# Reading a minibinder interface, one design at a time

The surface this binder covers is a mixture of helices, strands and loops, with aromatic and aliphatic side chains lying among charged ones. It belongs to an RRQRL motif-containing zinc-binding protein from Saccharopolyspora. The binder has 71 residues and three helices.

Target sequence: MYDQAQRTLTNVELWDGRNVWCHGRIDGLPAFKWGQAPAGLATLAQLHAATPKLQRRRGQDPYAVLFWWSRRFGRRTANLYRVDQAVPAQPMTPRRHEALFKAYLAHFICRSCGQEQAEYLPTTTWMCPACAKAAGTWEIAA

Starting binder: DFPYLGMDPDEMMQFLDYLMSLFEKYGGSPRQVRKVEEVQEHLEENGMDEEFEEDFMDIIRELRELARSYR

In silico complex, binder last:
């Protein structure tokens, strides 16, 4: 049903005066089929892959929607953002990357017994199952 | 809260790139790198939802195991 509405091309005037065809609207935004998005629009992943790397400006609204079909998931969508409103990405420092990774690795260490676990710990207890059971907190986790 | 340590989606994309570089450093398989790429695609389409969290933490677990066996 929605698929039928997206097969009709409509004209839309872009922010820079270009007139282009889109496949109707999704969430009130012009919808473009995979491979048909006008120049100057990018998904989050495309901004990230840019040289130099870009990111959305804080509070930047999507301008359009990219859509395509997947046999497994049906209609898939991704927001499209104006590239000229995006800003250069501020790279995370190597020190911050390492600190983040170490923080994630700490998620495998029981805060009660200090033993490293094969699985990451529940954020509600930060305890391995044995310690949580001994402390009487395991019934609450879920 | 915990699973993202204050990262927004743009920062998470950069961190996922960093995790891919760790797979390369520790001799991870192409399948593992592709899993990170698939998680980046999921992030773009769905945000940092419950499925993203599960897959992201699986990546962390796999990297931990790889790093532990690295000399």
């Amino acid at each position: 049903m929605y698929d039928q509405a997206q097969r009709t091309l409509t004209n839309v005037e872009l922010w820079d005066g270009r007139n282009v065809w889109c496949h109707g609207r999704i969430d009130g935004l012009p919808a473009f089929k995979w491979g048909q998005a006008p120049a100057g629009l990018a998904t989050l992943a495309q901004l990230h892959a840019a040289t130099p790397k870009l990111q959305r400006r804080r509070g930047q609204d999507p301008y359009a929607v990219l859509f395509w079909w997947s046999r497994r998931f049906g209609r898939r969508t991704a927001n499209l953002y104006r590239v000229d409103q995006a800003v250069p990405a501020q790279p995370m420092t190597p020190r911050r990357h390492e600190a983040l990774f170490k923080a994630y690795l700490a998620h495998f260490i029981c805060r009660s017994c200090g033993q490293e676990q094969a699985e990451y710990l529940p954020t509600t207890t930060w305890m391995c199952p044995a310690c949580a059971k001994a402390a009487g907190t395991w019934e609450i986790a879920a | 809260d915990f699973p993202y340590l204050g990262m927004d989606p743009d920062e998470m994309m950069q961190f996922l790139d960093y995790l891919m570089s760790l797979f390369e450093k520790y001799g991870g398989s192409p399948r593992q790198v592709r899993k990170v790429e698939e998680v980046q695609e999921h992030l773009e389409e769905n945000g940092m939802d419950e499925e993203f969290e599960e897959d992201f933490m699986d990546i962390i677990r796999e990297l931990r195991e790889l790093a532990r066996s690295y000399r």

All structures and outcomes here are a model's predictions, plausible but untested by experiment. Each design is compared with the reference, the best binder so far, which is initially the starting sequence.

## Design 1: Gln14Lys and Leu22Asn

What follows from these two substitutions in the binder's first helix? Predicted affinity decreases. Gln14 hydrogen-bonds to the backbone of target Gln90 and Met92, whereas lysine only grazes target His97. Asn22 gives up leucine's packing against target Phe101, and the binder shifts. Either loss could be responsible.

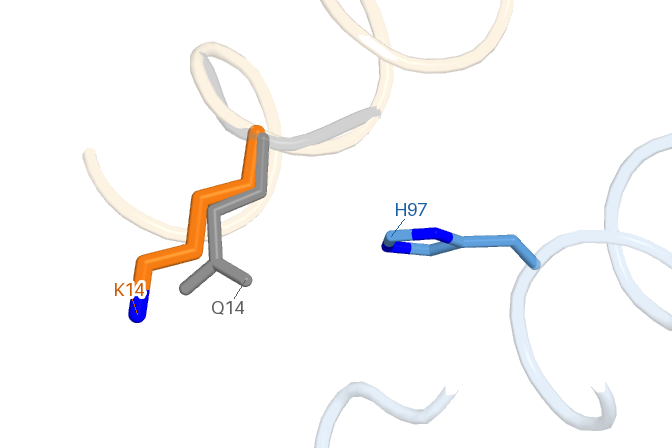
Gln14Lys near target His97, with the old binder overlaid on the new pose; old side chains are gray, new ones orange and target residues blue. In every panel, a dashed line is a polar contact in that particular model; the text follows the consensus of the predictions, so the two can differ.

## Design 2: Gln14Lys and Phe15Leu

How does Gln14Lys fare alongside Phe15Leu instead? The binder is far less likely to bind, by the model. It has no reliable placement, so its new contacts cannot be read. Losing both the glutamine's hydrogen bonds and the ring that rests on target Leu100 and Tyr104 may be too much, but the effects cannot be separated.

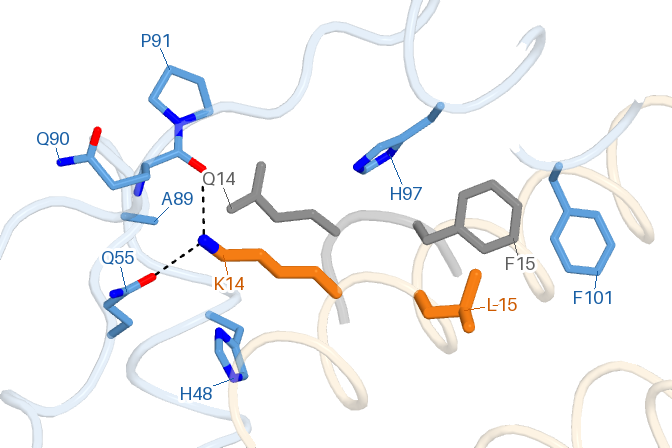
Gln14Lys and Phe15Leu, with target residues including Gln90, His97 and Phe101.

## Design 3: Glu45Gln

Does it matter if an acid in the second helix becomes an amide? Predicted affinity falls. Glutamine still lies against target Trp68 but loses the salt bridge to target Arg76. Since the two side chains are similar in shape, charge is the likely difference.

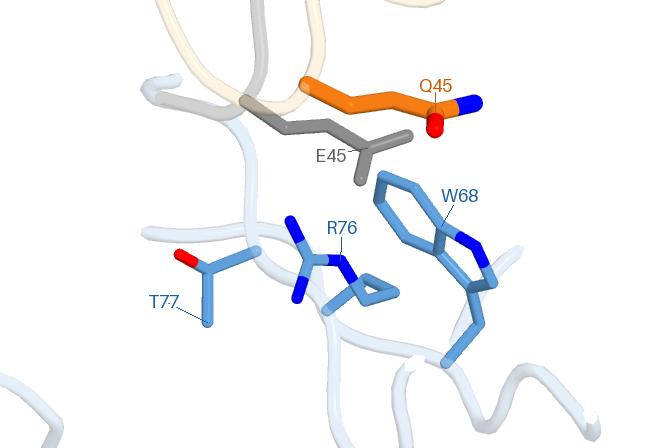
Glu45Gln beside target Trp68 and Arg76.

## Design 4: Arg64Lys

What about exchanging positive side chains in the third helix? Predicted affinity is essentially unchanged, and the reference stays. Lysine keeps the packing on target Leu105 and Phe108 and the salt bridge to Glu116. Arginine's hydrogen bond to the target Gln117 backbone disappears at no evident cost.

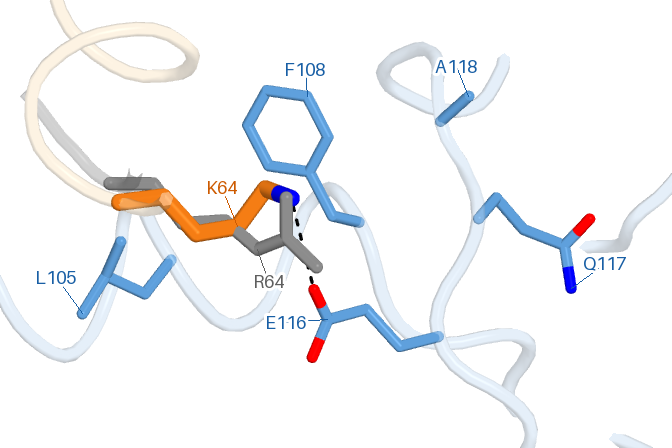
Arg64Lys with target Leu105, Phe108, Glu116 and Gln117.

## Design 5: Leu5Gly

What happens when the binder's opening loop loses a side chain? The model makes binding less likely. Leu5 covers target Leu100 and Tyr104, which glycine cannot do. Neighboring binder residues pick up contacts, but apparently too little to offset the lost hydrophobic cover and, perhaps, a floppier loop.

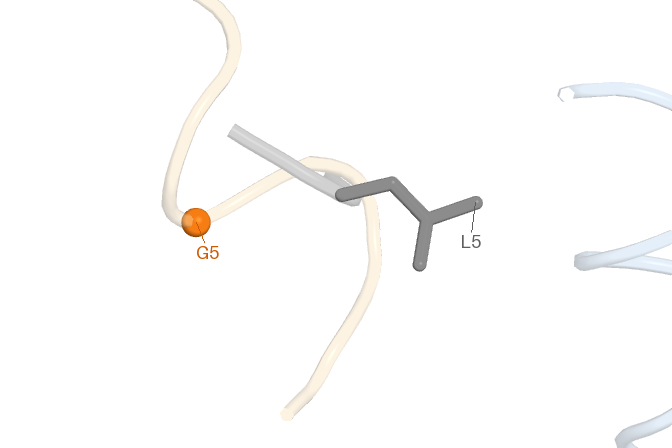
Leu5Gly, with the old binder overlaid on the new pose and no target residue near enough to draw.

## Design 6: Asp8His

And histidine later in that loop? Predicted affinity drops. Neither residue touches the target consistently, so direct contacts do not explain it. The effect may be indirect, as binder Phe2, Met13 and Asp17 each lose an interaction.

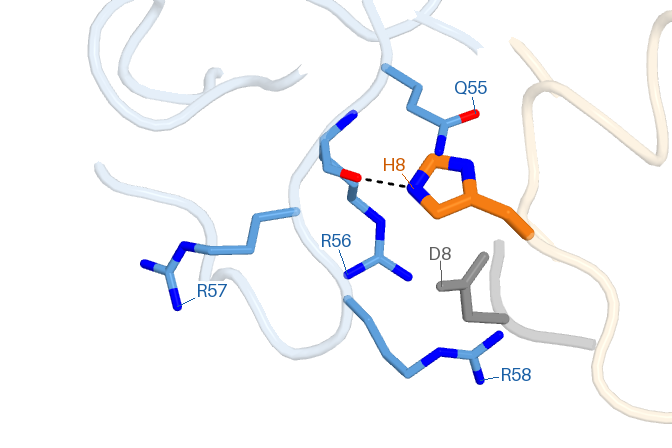
Asp8His near the target stretch from Gln55 to Arg58.

## Design 7: Tyr4Thr and Glu44His

How do substitutions in the loop and second helix combine? The binder is about as likely to bind as before, by the model, and neither is kept. Position 4 only brushes target Tyr104 either way. Histidine abandons Glu44's hydrogen bonds to target Thr43 and the Ala45 backbone, suggesting that these are dispensable, unless Thr4 compensates.

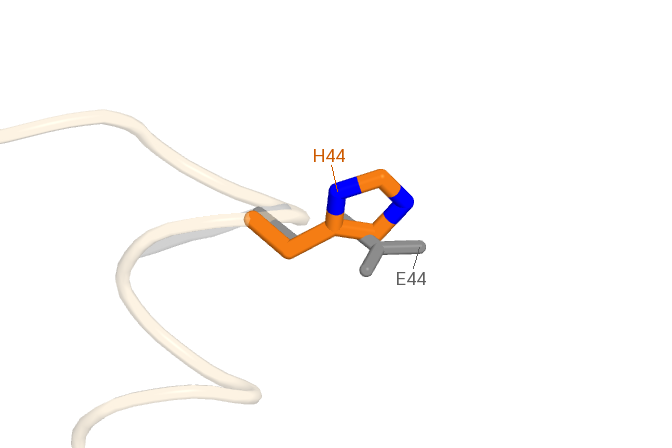
Glu44His, with the old binder overlaid on the new pose and no target residue near enough to draw.

## Design 8: Leu19Trp

What does a larger side chain do in the first helix? Predicted affinity decreases. Leu19 sits against target Phe101, while the tryptophan variant cannot be placed with confidence. Crowding is a plausible but uncertain explanation.

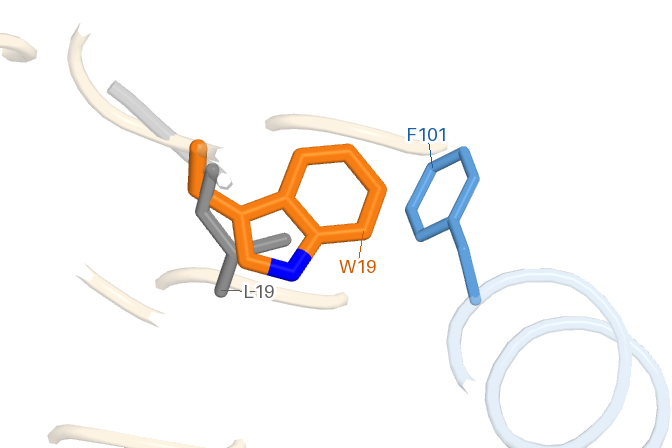
Leu19Trp beside target Phe101, with the variant overlaid on the earlier pose.

## Design 9: Arg61Tyr

How does a ring compare with a charge in the third helix? By the model, the binder is less likely to bind. Both side chains contact target Phe108, but only arginine pairs with target Glu119. That salt bridge seems to outweigh the contacts gained around the start of the binder's first helix.

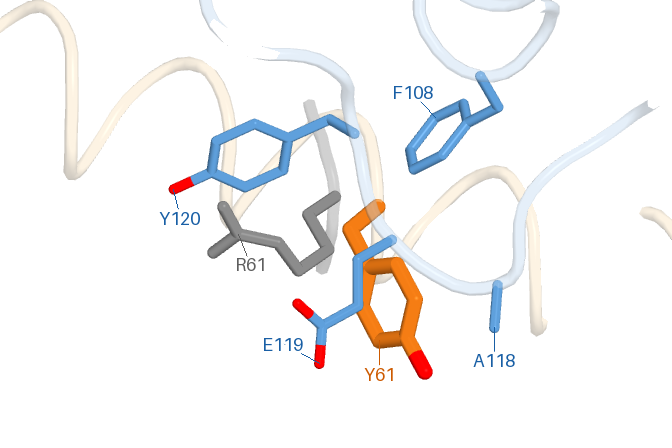
Arg61Tyr with target Phe108 and Glu119.

## Design 10: Met13Phe and Arg68Lys

What comes of changing the first and third helices together? Predicted affinity increases, and this design becomes the reference. Phe13 keeps methionine's contacts with target Ala45 and His48 and adds Leu44, while binder Asp10 gains a hydrogen bond to His48. Lys68 loses arginine's salt bridge to target Glu116. Fuller packing by the ring is an appealing explanation, but neither substitution is tested alone.

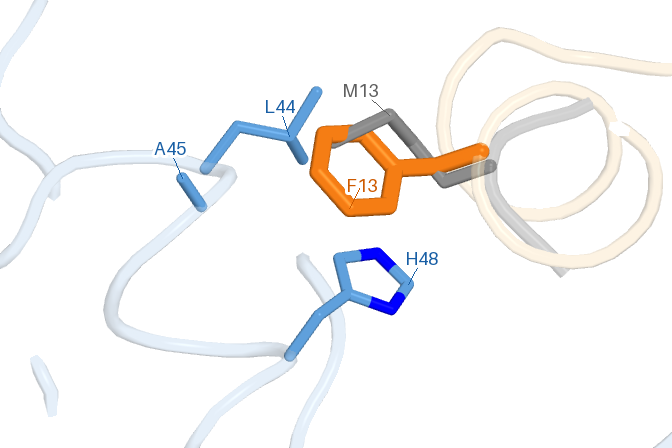
Met13Phe against target Leu44, Ala45 and His48.

## Design 11: Phe15His and Leu22Tyr

What if two hydrophobic residues in the first helix become polar rings? Binding becomes less likely in the model. His15 gains a hydrogen bond to target His97, but positions 15, 19 and 22 all lose contact with target Phe101. Uncovering that ring probably hurts, though the blame cannot be divided between the substitutions.

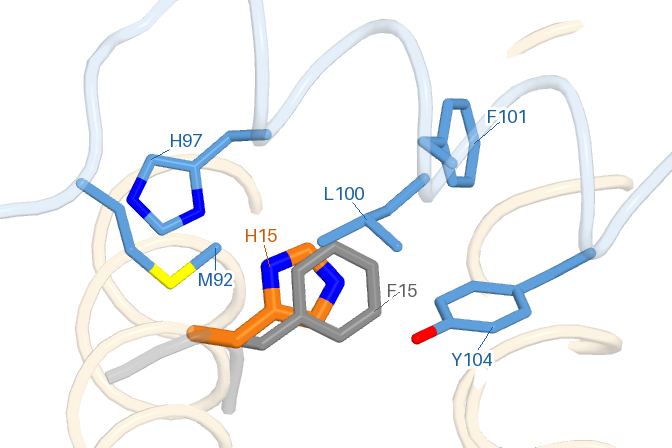
Phe15His among target His97, Leu100, Phe101 and Tyr104.

## Design 12: Glu45Leu

How does position 45 respond to a hydrophobic residue? Predicted affinity goes down. Leucine nestles against target Trp34 and Trp68 but, like glutamine earlier, cannot form the salt bridge to Arg76. Both results point to a preference for negative charge.

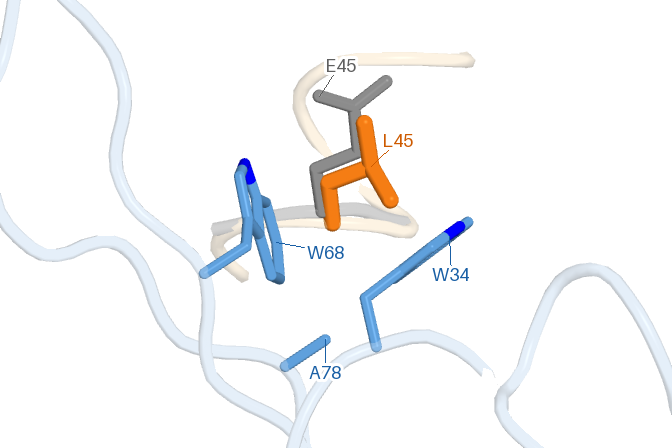
Glu45Leu with target Trp34 and Trp68, the old binder overlaid on the new pose.

## Design 13: Arg64Lys

What does Arg64Lys do in a binder carrying Phe13 and Lys68? Predicted affinity rises, making this the new reference. As in design 4, lysine retains target Leu105, Phe108 and Glu116 and drops the bond to Gln117. These contacts do not explain the gain, but a substitution's value can evidently depend on the surrounding sequence.

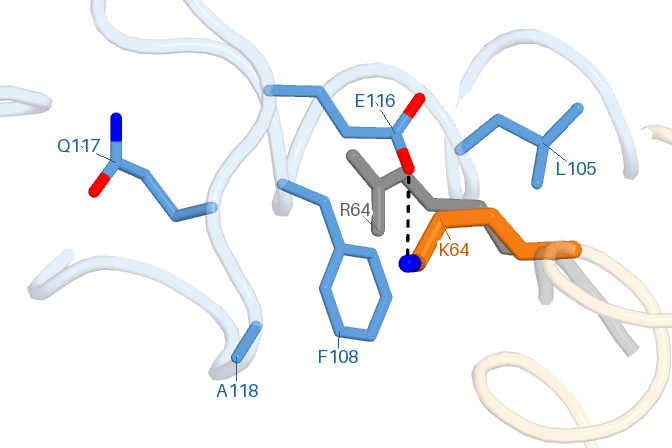
Arg64Lys beside target Leu105, Phe108 and Glu116.

## Design 14: Asp10Phe

What about an aromatic residue early in the first helix? Predicted affinity falls sharply. Asp10 hydrogen-bonds to target His48 and the Arg56 backbone, and forms a salt bridge with Arg56. Phenylalanine touches His48, Leu54 and Gln55 but can make none of those bonds, which probably accounts for the drop. Binder Glu44 also loses hydrogen bonds.

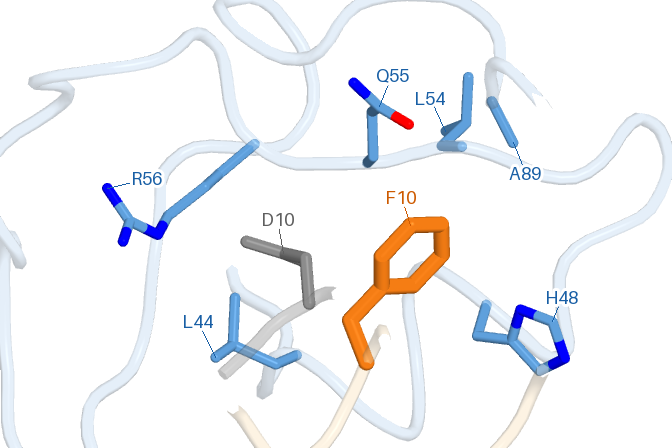
Asp10Phe among target His48, Leu54, Gln55 and Arg56.

## Design 15: Met57Leu and Glu65Gln

How does this pair in the third helix fare? The model finds the binder less likely to bind. Gln65 removes a negative charge near target Glu116, which in principle eases repulsion. Leu57, however, keeps only target Tyr120, adding a backbone hydrogen bond there but losing methionine's reach to Tyr104, His107 and Phe108. The lost packing may dominate, though neither substitution is isolated.

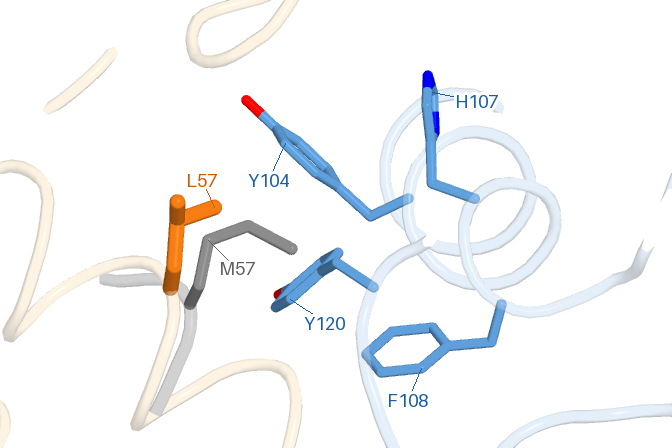
Met57Leu with target Tyr104, His107, Phe108 and Tyr120.

## Design 16: Glu44Asn

What does a short amide do at position 44? Predicted affinity increases, and the substitution is kept. Asparagine preserves the hydrogen bonds to the backbone of target Leu44 and Ala45 while releasing Thr43 and Ala78. It may make those bonds with less flexibility to lose and no charge to bury. Since histidine was tolerated in design 7, this position seems to tune the interface more than anchor it.

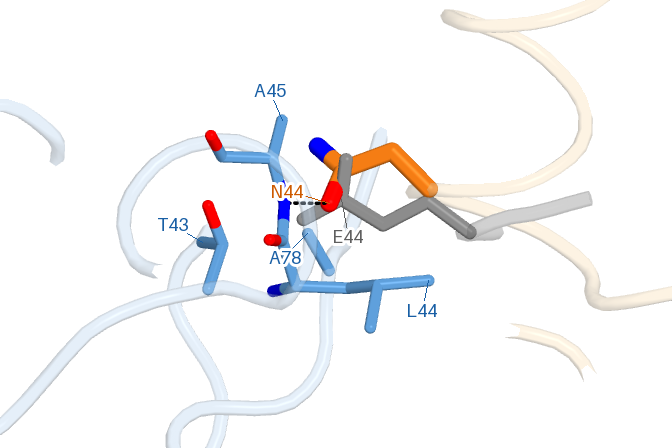
Glu44Asn with target Thr43, Leu44, Ala45 and Ala78.

## What this target wants

Design 16 is the best overall, carrying Met13Phe, Glu44Asn, Arg64Lys and Arg68Lys. Its predicted affinity is far above that of the start, and its modelled interface is confident, with Lys68 now paired with target Glu116.

Final binder: DFPYLGMDPDEMFQFLDYLMSLFEKYGGSPRQVRKVEEVQEHLNENGMDEEFEEDFMDIIRELKELAKSYR

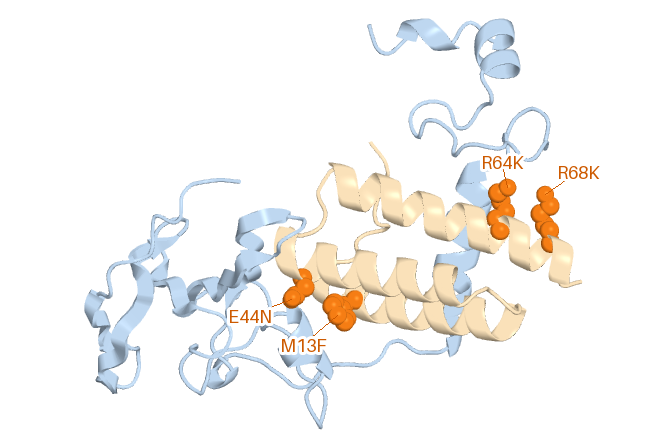
The final complex, with the target pale blue, the binder pale orange and side chains that differ from the start as orange spheres.

The predictions favor hydrophobic cover over target Leu100, Phe101, Tyr104 and Phe108, supplied by binder Leu5, Phe15, Leu19, Leu22 and Met57, among others. Positions 15, 22 and 57 were changed only in pairs, so the evidence there is less direct. Phe13, also introduced in a pair, covers target Leu44, Ala45 and His48.

Around this packing, the model prefers matched charges: binder Asp10 with target Arg56, Glu45 with Arg76, Arg61 with Glu119, and Lys64 with Glu116. Binder amides at 14 and 44 appear well suited to exposed target backbone.

The predictions argue against trading those salt bridges for packing, stripping the side chain from position 5, or putting tryptophan at 19. Even binder Asp8, with no lasting target contact, deserves caution.